# Side-chain changes in a minibinder against S100-A15A

The target was protein S100-A15A, with the sequence: MPDTPVEDSLFQIIHCFHHYAAREGDVETLSLEELKALLLDSVPRFMDTLGRRQPYYITELFRAADKNKDNQICFDEFLYILGKLVKDYHLQFHRQLCAHYCVQHSLY

The starting minibinder, 65 residues long, was: SMDEVIAARISGLEELAEEAKRRGDWMAQELVIFLLDMLYTQSAKRGNTENMRRVDRIIAMLRSN

Computed backbone of the complex, before any changes:
């Protein structure tokens, strides 16, 4: 049976994680530089919508996700990062719509 | 072909996007946009402008009221 859209999506995420984790060091975890490469290579438009915080923002996500403070991100910690990215994307989109609406509807 | 694989993945994400929009599930919508951007990037690397336009059409649908 062909994979469902949900299964395909999950496999894309897992494959992407392992592709970048395998580059250097521990092949099961991401370094900060591997996380940067993953996000900026794979979803540059998504990251651009989050604004101008890309290198700084990614570093803060890495630090928040690295719960055991070993400077590596396992897959579980990567899923935490994805949830934060998705949430922040939603909040940033709301801010951009609000600013756009205010400009259009103010006489400014 | 890889172009056909990507096109099938875009179609699957379109199904998820439509369901997420119907339910008002903003978290699912934003995750679908993340996944669509991955496929947009892959399509751009391959020069497949039709797949790129399909991705953008789905994103525009999610952004509309």
């Amino acid at each position: 049976m062909p994979d469902t859209p949900v299964e395909d999506s999950l496999f894309q995420i897992i494959h992407c994680f392992h592709h970048y984790a395998a580059r250097e060091g521990d092949v099961e975890t991401l370094s900060l530089e591997e996380l940067k490469a993953l996000l900026l290579d794979s979803v540059p438009r998504f990251m651009d919508t989050l604004g101008r915080r890309q290198p700084y923002y990614i570093t803060e996500l890495f630090r928040a996700a690295d719960k055991n403070k070993d400077n590596q991100i396992c897959f579980d910690e990567f899923l935490y990062i994805l949830g934060k990215l998705v949430k922040d994307y939603h909040l940033q989109f709301h801010r951009q719509l609000c600013a756009h609406y205010c400009v259009q509807h103010s006489l400014y | 072909s890889m172009d056909e694989v990507i096109a099938a993945r875009i179609s699957g994400l379109e199904e998820l996007a439509e369901e997420a929009k119907r339910r008002g599930d903003w978290m699912a919508q934003e995750l679908v946009i993340f996944l669509l951007d991955m496929l947009y990037t892959q399509s751009a690397k391959r020069g497949n402008t039709e797949n790129m336009r399909r991705v953008d059409r789905i994103i525009a649908m999610l952004r509309s009221n």

Every complex described here was modeled, and every binding outcome is a prediction from those models, not a measurement.

1. L13M with E30R gave a far worse predicted binder than the starting design. In the binder's second helix, E30 had rested against target Y89 and H90 and hydrogen-bonded to H90, while L13, in the first helix, had only grazed target S9. The mutant could not be placed reliably on the target. A long, positive arginine may have suited the site beside H90 poorly, but the two changes could not be separated, and the starting design remained the running best.

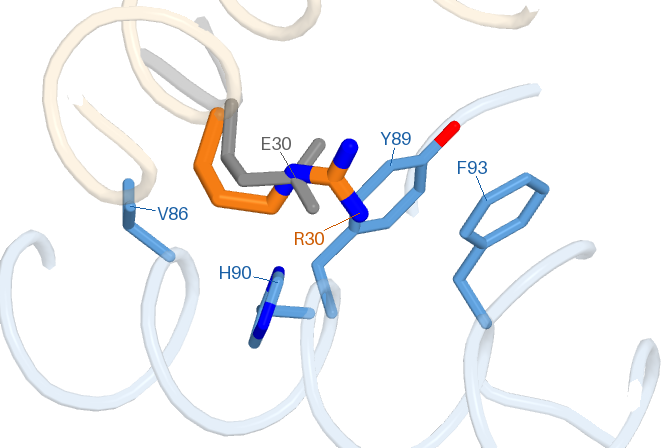
E30R is shown near target V86, Y89, H90 and F93, with the mutant laid onto the earlier pose, the old side chain gray, the new one orange and target residues blue. These views use one predicted model apiece and draw its polar contacts as dashes; a bond that most other predictions lack is treated as absent in the text.

2. With R63M, binding was expected to fall far below that of the running best. R63, in the binder's third helix, had hydrogen-bonded to target Y89 and lain against F93. Methionine can cover an aromatic ring but lacks a polar end, so this position may have preferred a side chain that combined packing with some polarity. No dependable model of the complex emerged to check that idea, and the change was dropped.

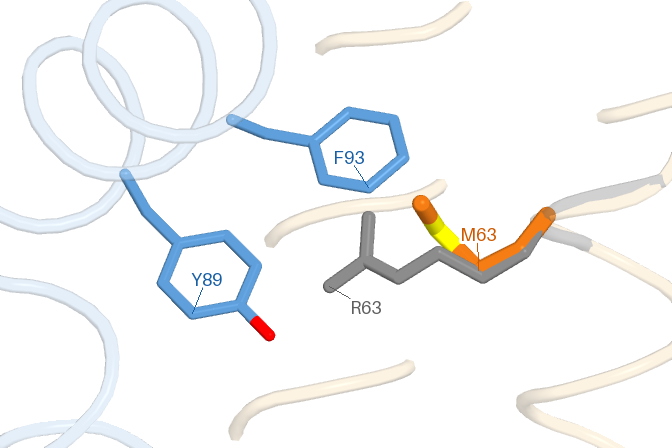
R63M is overlaid on the earlier pose beside target Y89 and F93.

3. With I59T and R63H together, the predicted interaction with the target benefited. Both lay in the binder's third helix. I59 had only brushed target R45, and T59 made no lasting contact. H63 kept the packing against target F93, though in this model it lacked arginine's hydrogen bond to Y89. No contact was added to explain the gain. A compact, polar ring may have suited F93, or threonine may have suited a position with little to bury against the target. Neither change could be credited alone, and both were carried forward in the new running best.

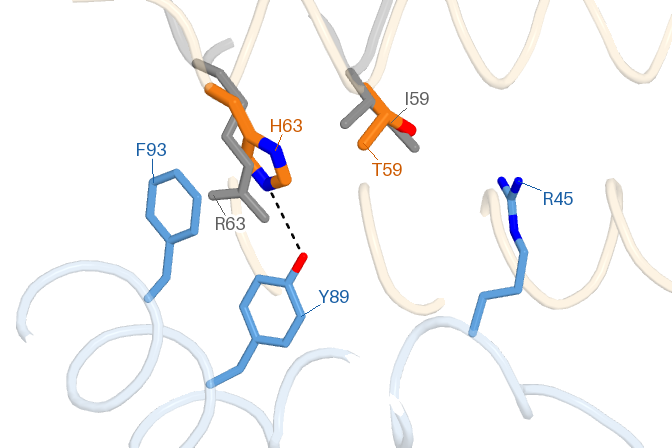
R63H and I59T are shown with target R45, Y89 and F93.

4. L13A probably left the binder holding the target far less tightly, according to the model. L13 had made only glancing contact with target S9, and alanine made no steady contact, so the local loss was small. The larger differences lay elsewhere: binder E30 left target V86, binder F34 left target L39, and the backbone of binder L35 lost its hydrogen bond to target Q12, against which binder R9 now settled. The leucine may have helped set the first helix against the second, supporting the binding face indirectly. L13 was retained.

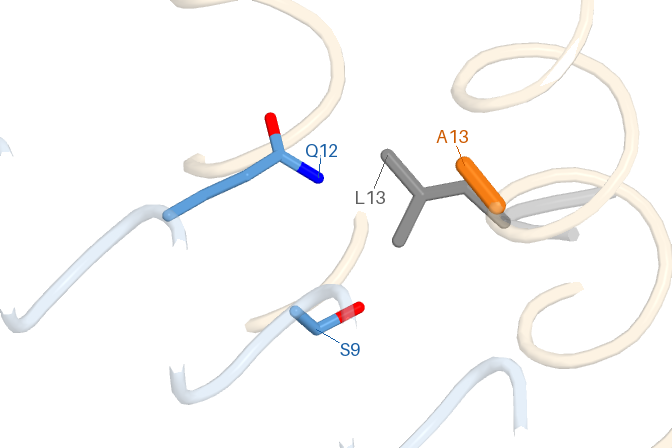
L13A is shown with target S9 and Q12.

5. Following T41F and V55Q, the complex was predicted to be much less stable. T41, in the binder's second helix, had hydrogen-bonded to the backbone of target S42, and V55, in the third, had scarcely reached target R45. The mutant found no well-defined binding position. Phenylalanine has no hydroxyl for that bond and needs much more room, while glutamine could have disturbed the binder's own packing. Either might have been responsible, and neither was kept.

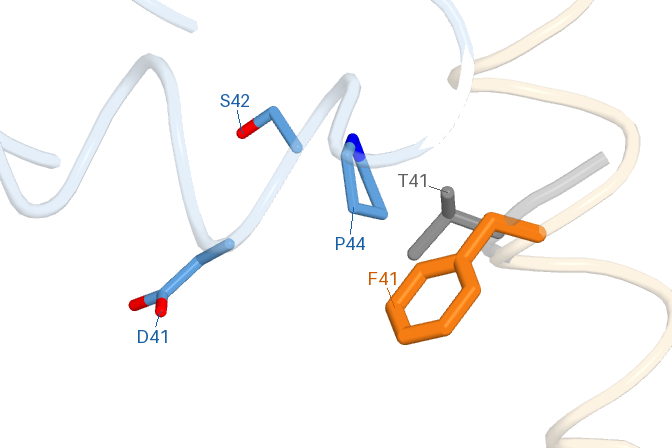
T41F is superimposed on the earlier pose near target D41, S42 and P44.

6. M38K left the design a much weaker binder in the prediction. M38, in the second helix, had nestled against target Q12, C16 and V43, and the lysine mutant gave no trustworthy complex. Lysine is about as long and flexible as methionine, so its charge was the likely difficulty. Holding an ammonium group against cysteine and valine would mean stripping away its water with no acidic partner in return. The methionine stayed.

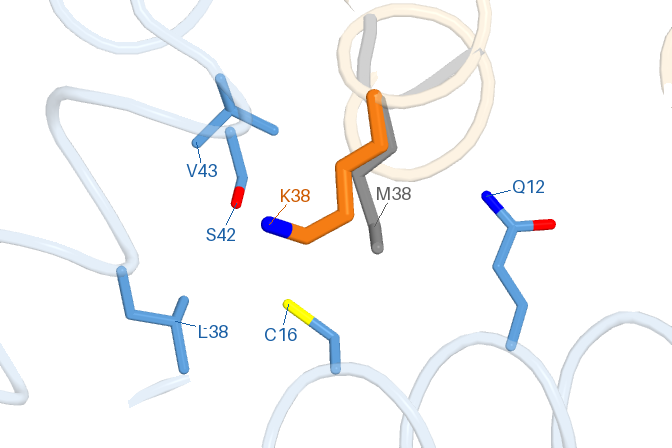
M38K is laid onto the earlier pose among target Q12, C16, L38, S42 and V43.

7. M27I gave a worse predicted binder. M27, early in the second helix, had leaned on target V86, which isoleucine only just reached. Farther along that helix, binder L35 lost its backbone hydrogen bond to target Q12, and binder L39 lost its packing on the same residue. The shorter, beta-branched side chain may have altered how the whole helix sat on the target. The running best was unchanged.

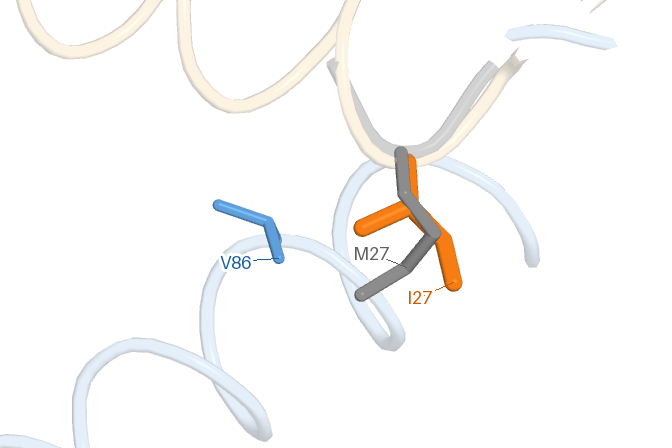
M27I is shown beside target V86.

8. Once M38L and Y40R were introduced, binding was expected to decrease sharply relative to the running best. In the second helix, M38 had contacted target Q12, C16 and V43, and Y40 had lain along target R45. The mutant's position on the target was unresolved. Leucine preserves hydrophobicity but is branched and less adaptable than methionine, and arginine at position 40 would put one positive charge beside another. Both were plausible causes, and the pair was discarded.

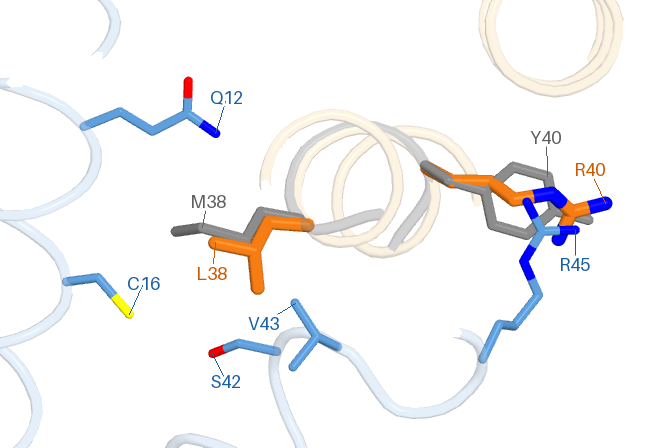
M38L and Y40R are overlaid on the earlier pose with target Q12, C16, S42, V43 and R45.

9. With L31S, the modeled interaction suffered badly. L31, in the second helix, had packed against target L82 and V86, a hydrophobic patch on successive turns of one helix. No convincing complex was obtained with serine. Being small and polar, it would presumably have left that patch poorly covered and found no side chain there to hydrogen-bond with. This single change pointed to a need for nonpolar bulk, and L31 was kept.

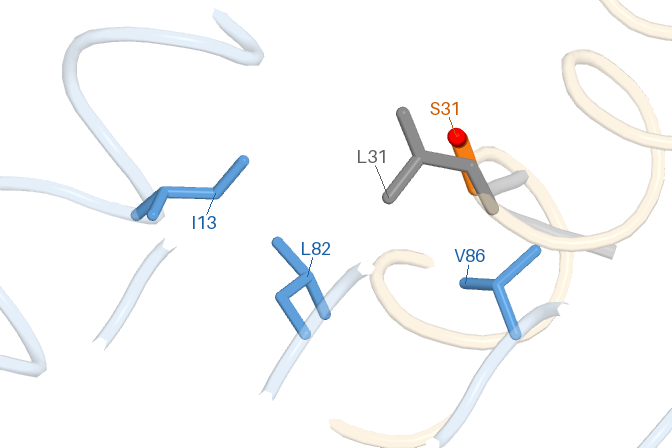
L31S is superimposed on the earlier pose near target I13, L82 and V86.

10. F34Y with H63F probably left the binder far less tightly bound, as computed. F34, in the middle of the second helix, had sat in a hydrophobic pocket formed by target L39, V43, F46 and L82, while binder H63 had rested on target F93. The mutant did not settle into a reliable orientation. Tyrosine would bring a hydroxyl into nonpolar surroundings, and phenylalanine at 63 would keep a ring but give up its polarity. Their shares in the loss were unknown, and neither went forward.

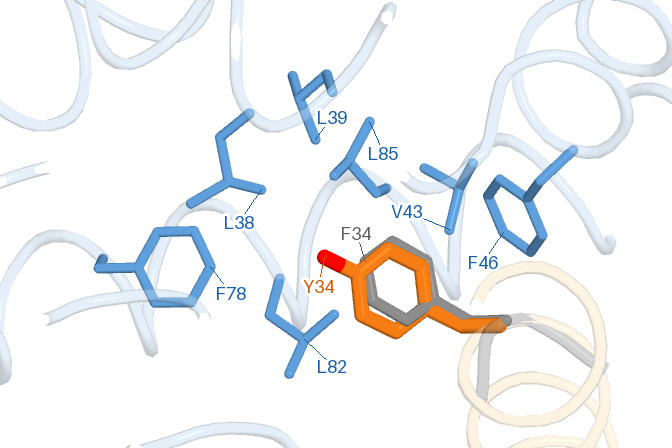
F34Y is laid onto the earlier pose among target L38, L39, V43, F46, F78, L82 and L85.

11. After G12V and V55Y, the computed complex was far less stable. Both positions were peripheral: G12, in the first helix, had hardly touched target P5, and V55, in the third, had only skimmed target R45. Such slight contacts did not explain the result, and there was no credible mutant pose to inspect. Both changes added bulk, which might have crowded either the target or the binder's own helices. Both were set aside.

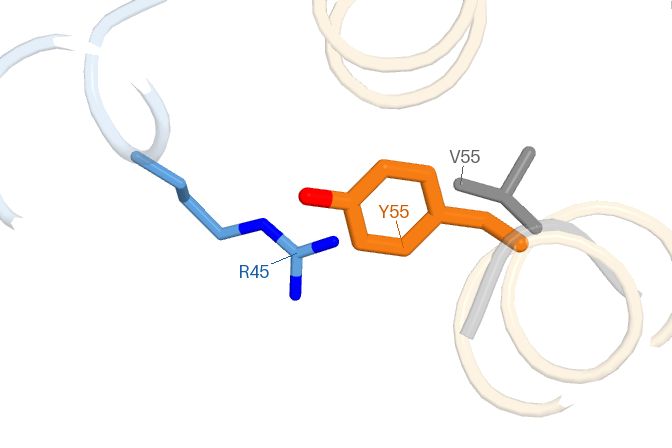
V55Y is overlaid on the earlier pose beside target R45.

12. G12D with D37I made the design a much weaker predicted binder. G12 had lain at the fringe, near target P5, but D37 in the second helix had been heavily engaged. It had packed against target V43, R45 and F46, hydrogen-bonded to the backbone of R45 and F46, and formed a salt bridge with R45. Isoleucine can make none of those polar interactions, which made it the likelier culprit. However, the mutant could not be positioned with confidence and G12D may have contributed. The running best stood.

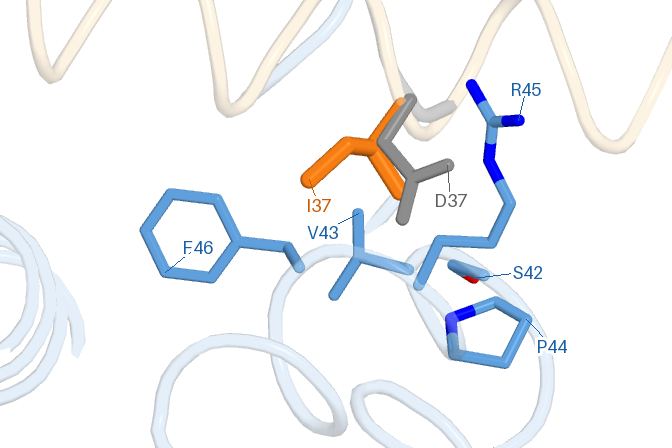
D37I is superimposed on the earlier pose with target S42, V43, P44, R45 and F46.

13. L39I produced a far worse binder in the model. Binder L39, in the second helix, had packed against target Q12, whereas isoleucine held no steady contact with the target. The two side chains are isomers of similar hydrophobicity, so shape was the likely issue. Branching next to the backbone restricts how a side chain can turn in a helix, and may have kept this one away from Q12. The leucine remained.

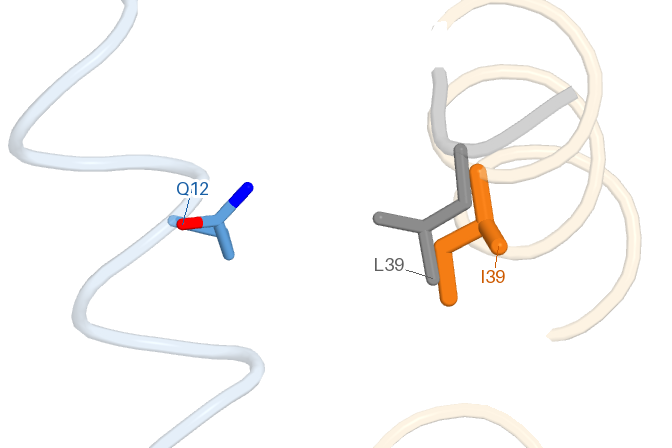
L39I in the binder is shown beside target Q12.

14. For F34I, binding was expected to drop steeply from the running best. The ring of binder F34 had touched target L39, V43, F46 and L82, bridging two stretches of the target that are distant in sequence. With isoleucine, no clear binding mode was found. Hydrophobicity alone was apparently insufficient, and the pocket seemed to need the reach and flat surface of a phenyl ring. F34 was retained.

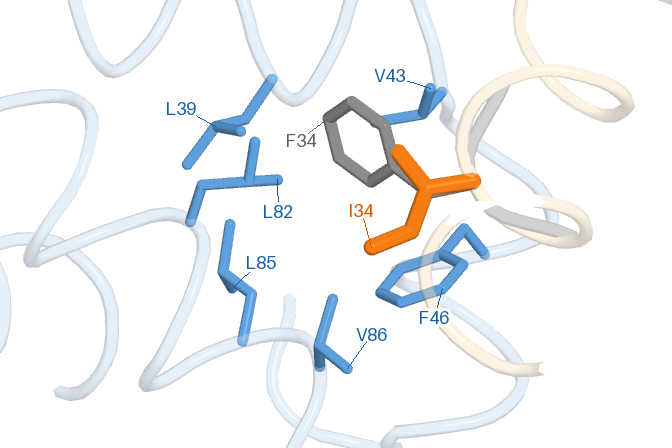
F34I is laid onto the earlier pose among target L39, V43, F46, L82, L85 and V86.

15. With E30T, the predicted interaction improved. E30, in the second helix, had contacted target V86, Y89 and H90 and hydrogen-bonded to H90. Threonine gave up H90, kept V86 and Y89, and picked up F46. Elsewhere, binder M27 lost its packing on target V86, and binder F34 its contact with target L39. A short, uncharged side chain with a methyl group may have fitted this largely hydrophobic corner well enough to outweigh those losses. E30T joined I59T and R63H in the running best.

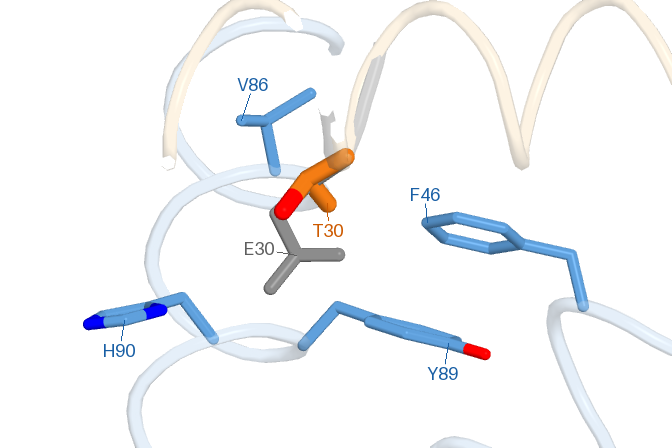
E30T is shown with target F46, V86, Y89 and H90.

16. L16A with F34Y was predicted to leave the binder gripping the target much less tightly. L16 had supplied the first helix's main contact, against target P5 and V6, and F34 had packed against target V43, F46 and L82. The modeled arrangement of the mutant was too uncertain to read. Alanine would shorten the first contact, and tyrosine would add polarity to the second. F34Y had now appeared in two unfavorable pairs, which cast suspicion on the hydroxyl without isolating it. Neither change was adopted.

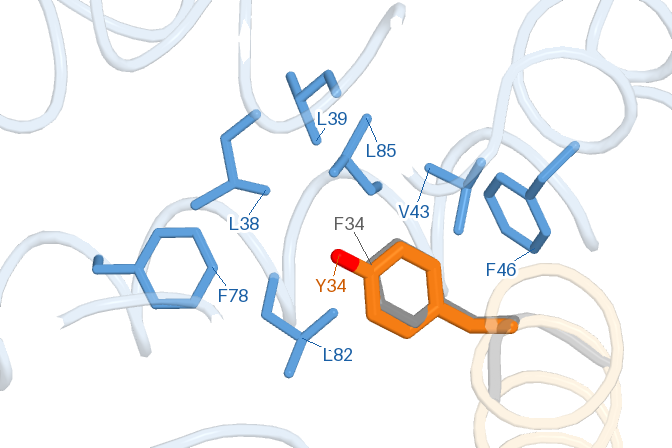
F34Y is overlaid on the earlier pose with target L38, L39, V43, F46, F78, L82 and L85.

17. Following W26V and L35Y, the complex was expected to be far less stable. In the second helix, W26 had lain across target K87 and H90, while L35 had packed against target Q12 and I13 and hydrogen-bonded to Q12 through its backbone. No secure placement was found for the mutant. Valine would remove most of the broad surface that tryptophan offered, and tyrosine might have been too large for the leucine's site. The effects could not be told apart, and both changes were dropped.

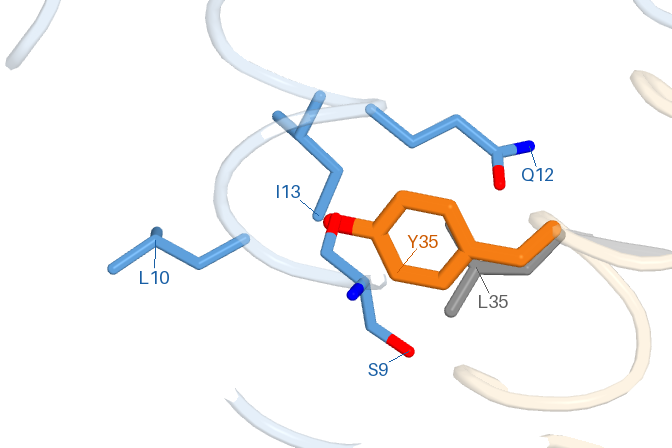
L35Y is superimposed on the earlier pose near target S9, L10, Q12 and I13.

18. D37S left the design a far weaker binder by prediction. Serine still touched target V43 and hydrogen-bonded to the backbone of F46, but it lost aspartate's salt bridge and backbone hydrogen bond to R45, along with the packing on R45 and F46. Binder L35 also lost its backbone bond to target Q12, and a new hydrogen bond from binder Y40 to target R45 did not compensate. The site seemed to call for a carboxylate, which could engage two backbone amides and the arginine at once. D37 was kept.

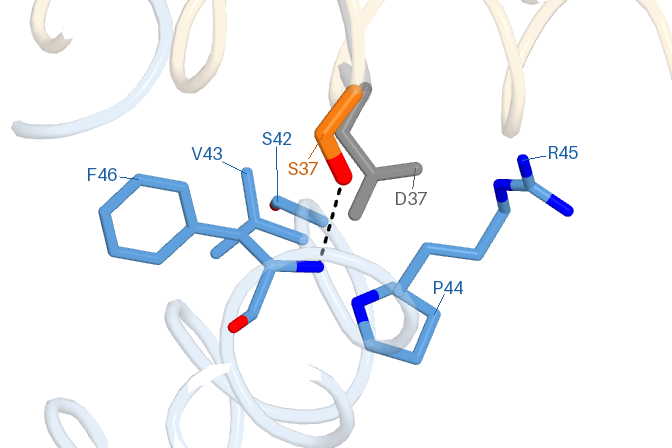
D37S is shown with target S42, V43, P44, R45 and F46.

The best design overall was mutant 15, which carried E30T, I59T and R63H and was predicted to bind far better than the starting design. Its sequence was: SMDEVIAARISGLEELAEEAKRRGDWMAQTLVIFLLDMLYTQSAKRGNTENMRRVDRITAMLHSN

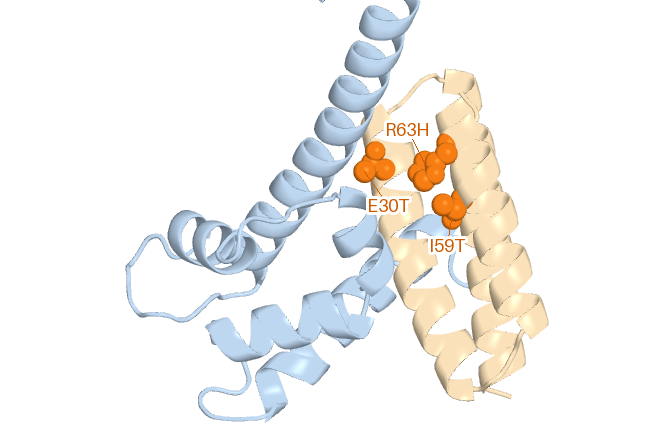
The whole final complex is shown with the target pale blue, the binder pale orange and the side chains changed by E30T, I59T and R63H as orange spheres.

Against this target, the predictions favored an interface carried mainly by the binder's second helix. Its hydrophobic center was F34, against target V43, F46 and L82, flanked by binder L31 on target L82 and V86 and by a flexible, uncharged M38 on target Q12, C16 and V43. Its polar anchor was the carboxylate of D37, bound to the side chain of target R45 and the backbone of R45 and F46. Binder position 30 did better with a small, neutral threonine than with glutamate. In the third helix, the models favored T59 and H63 as a pair, and in the final complex H63 both lay against target F93 and hydrogen-bonded to Y89. Binder L16, W26, L35, Y40 and T41 also contacted the target but were changed only in pairs, and the salt bridge from binder D56 to target R45 was never tested.

The predictions argued against a positive charge at binder position 38, a small polar residue at 31, and loss of the ring at 34 or the carboxylate at 37. They also disfavored isoleucine in place of M27, F34 or L39, suggesting that these sites depended on shape as well as hydrophobicity. Finally, they favored keeping leucine at 13, where trimming a side chain that scarcely met the target was enough to disturb modeled contacts along the main binding helix.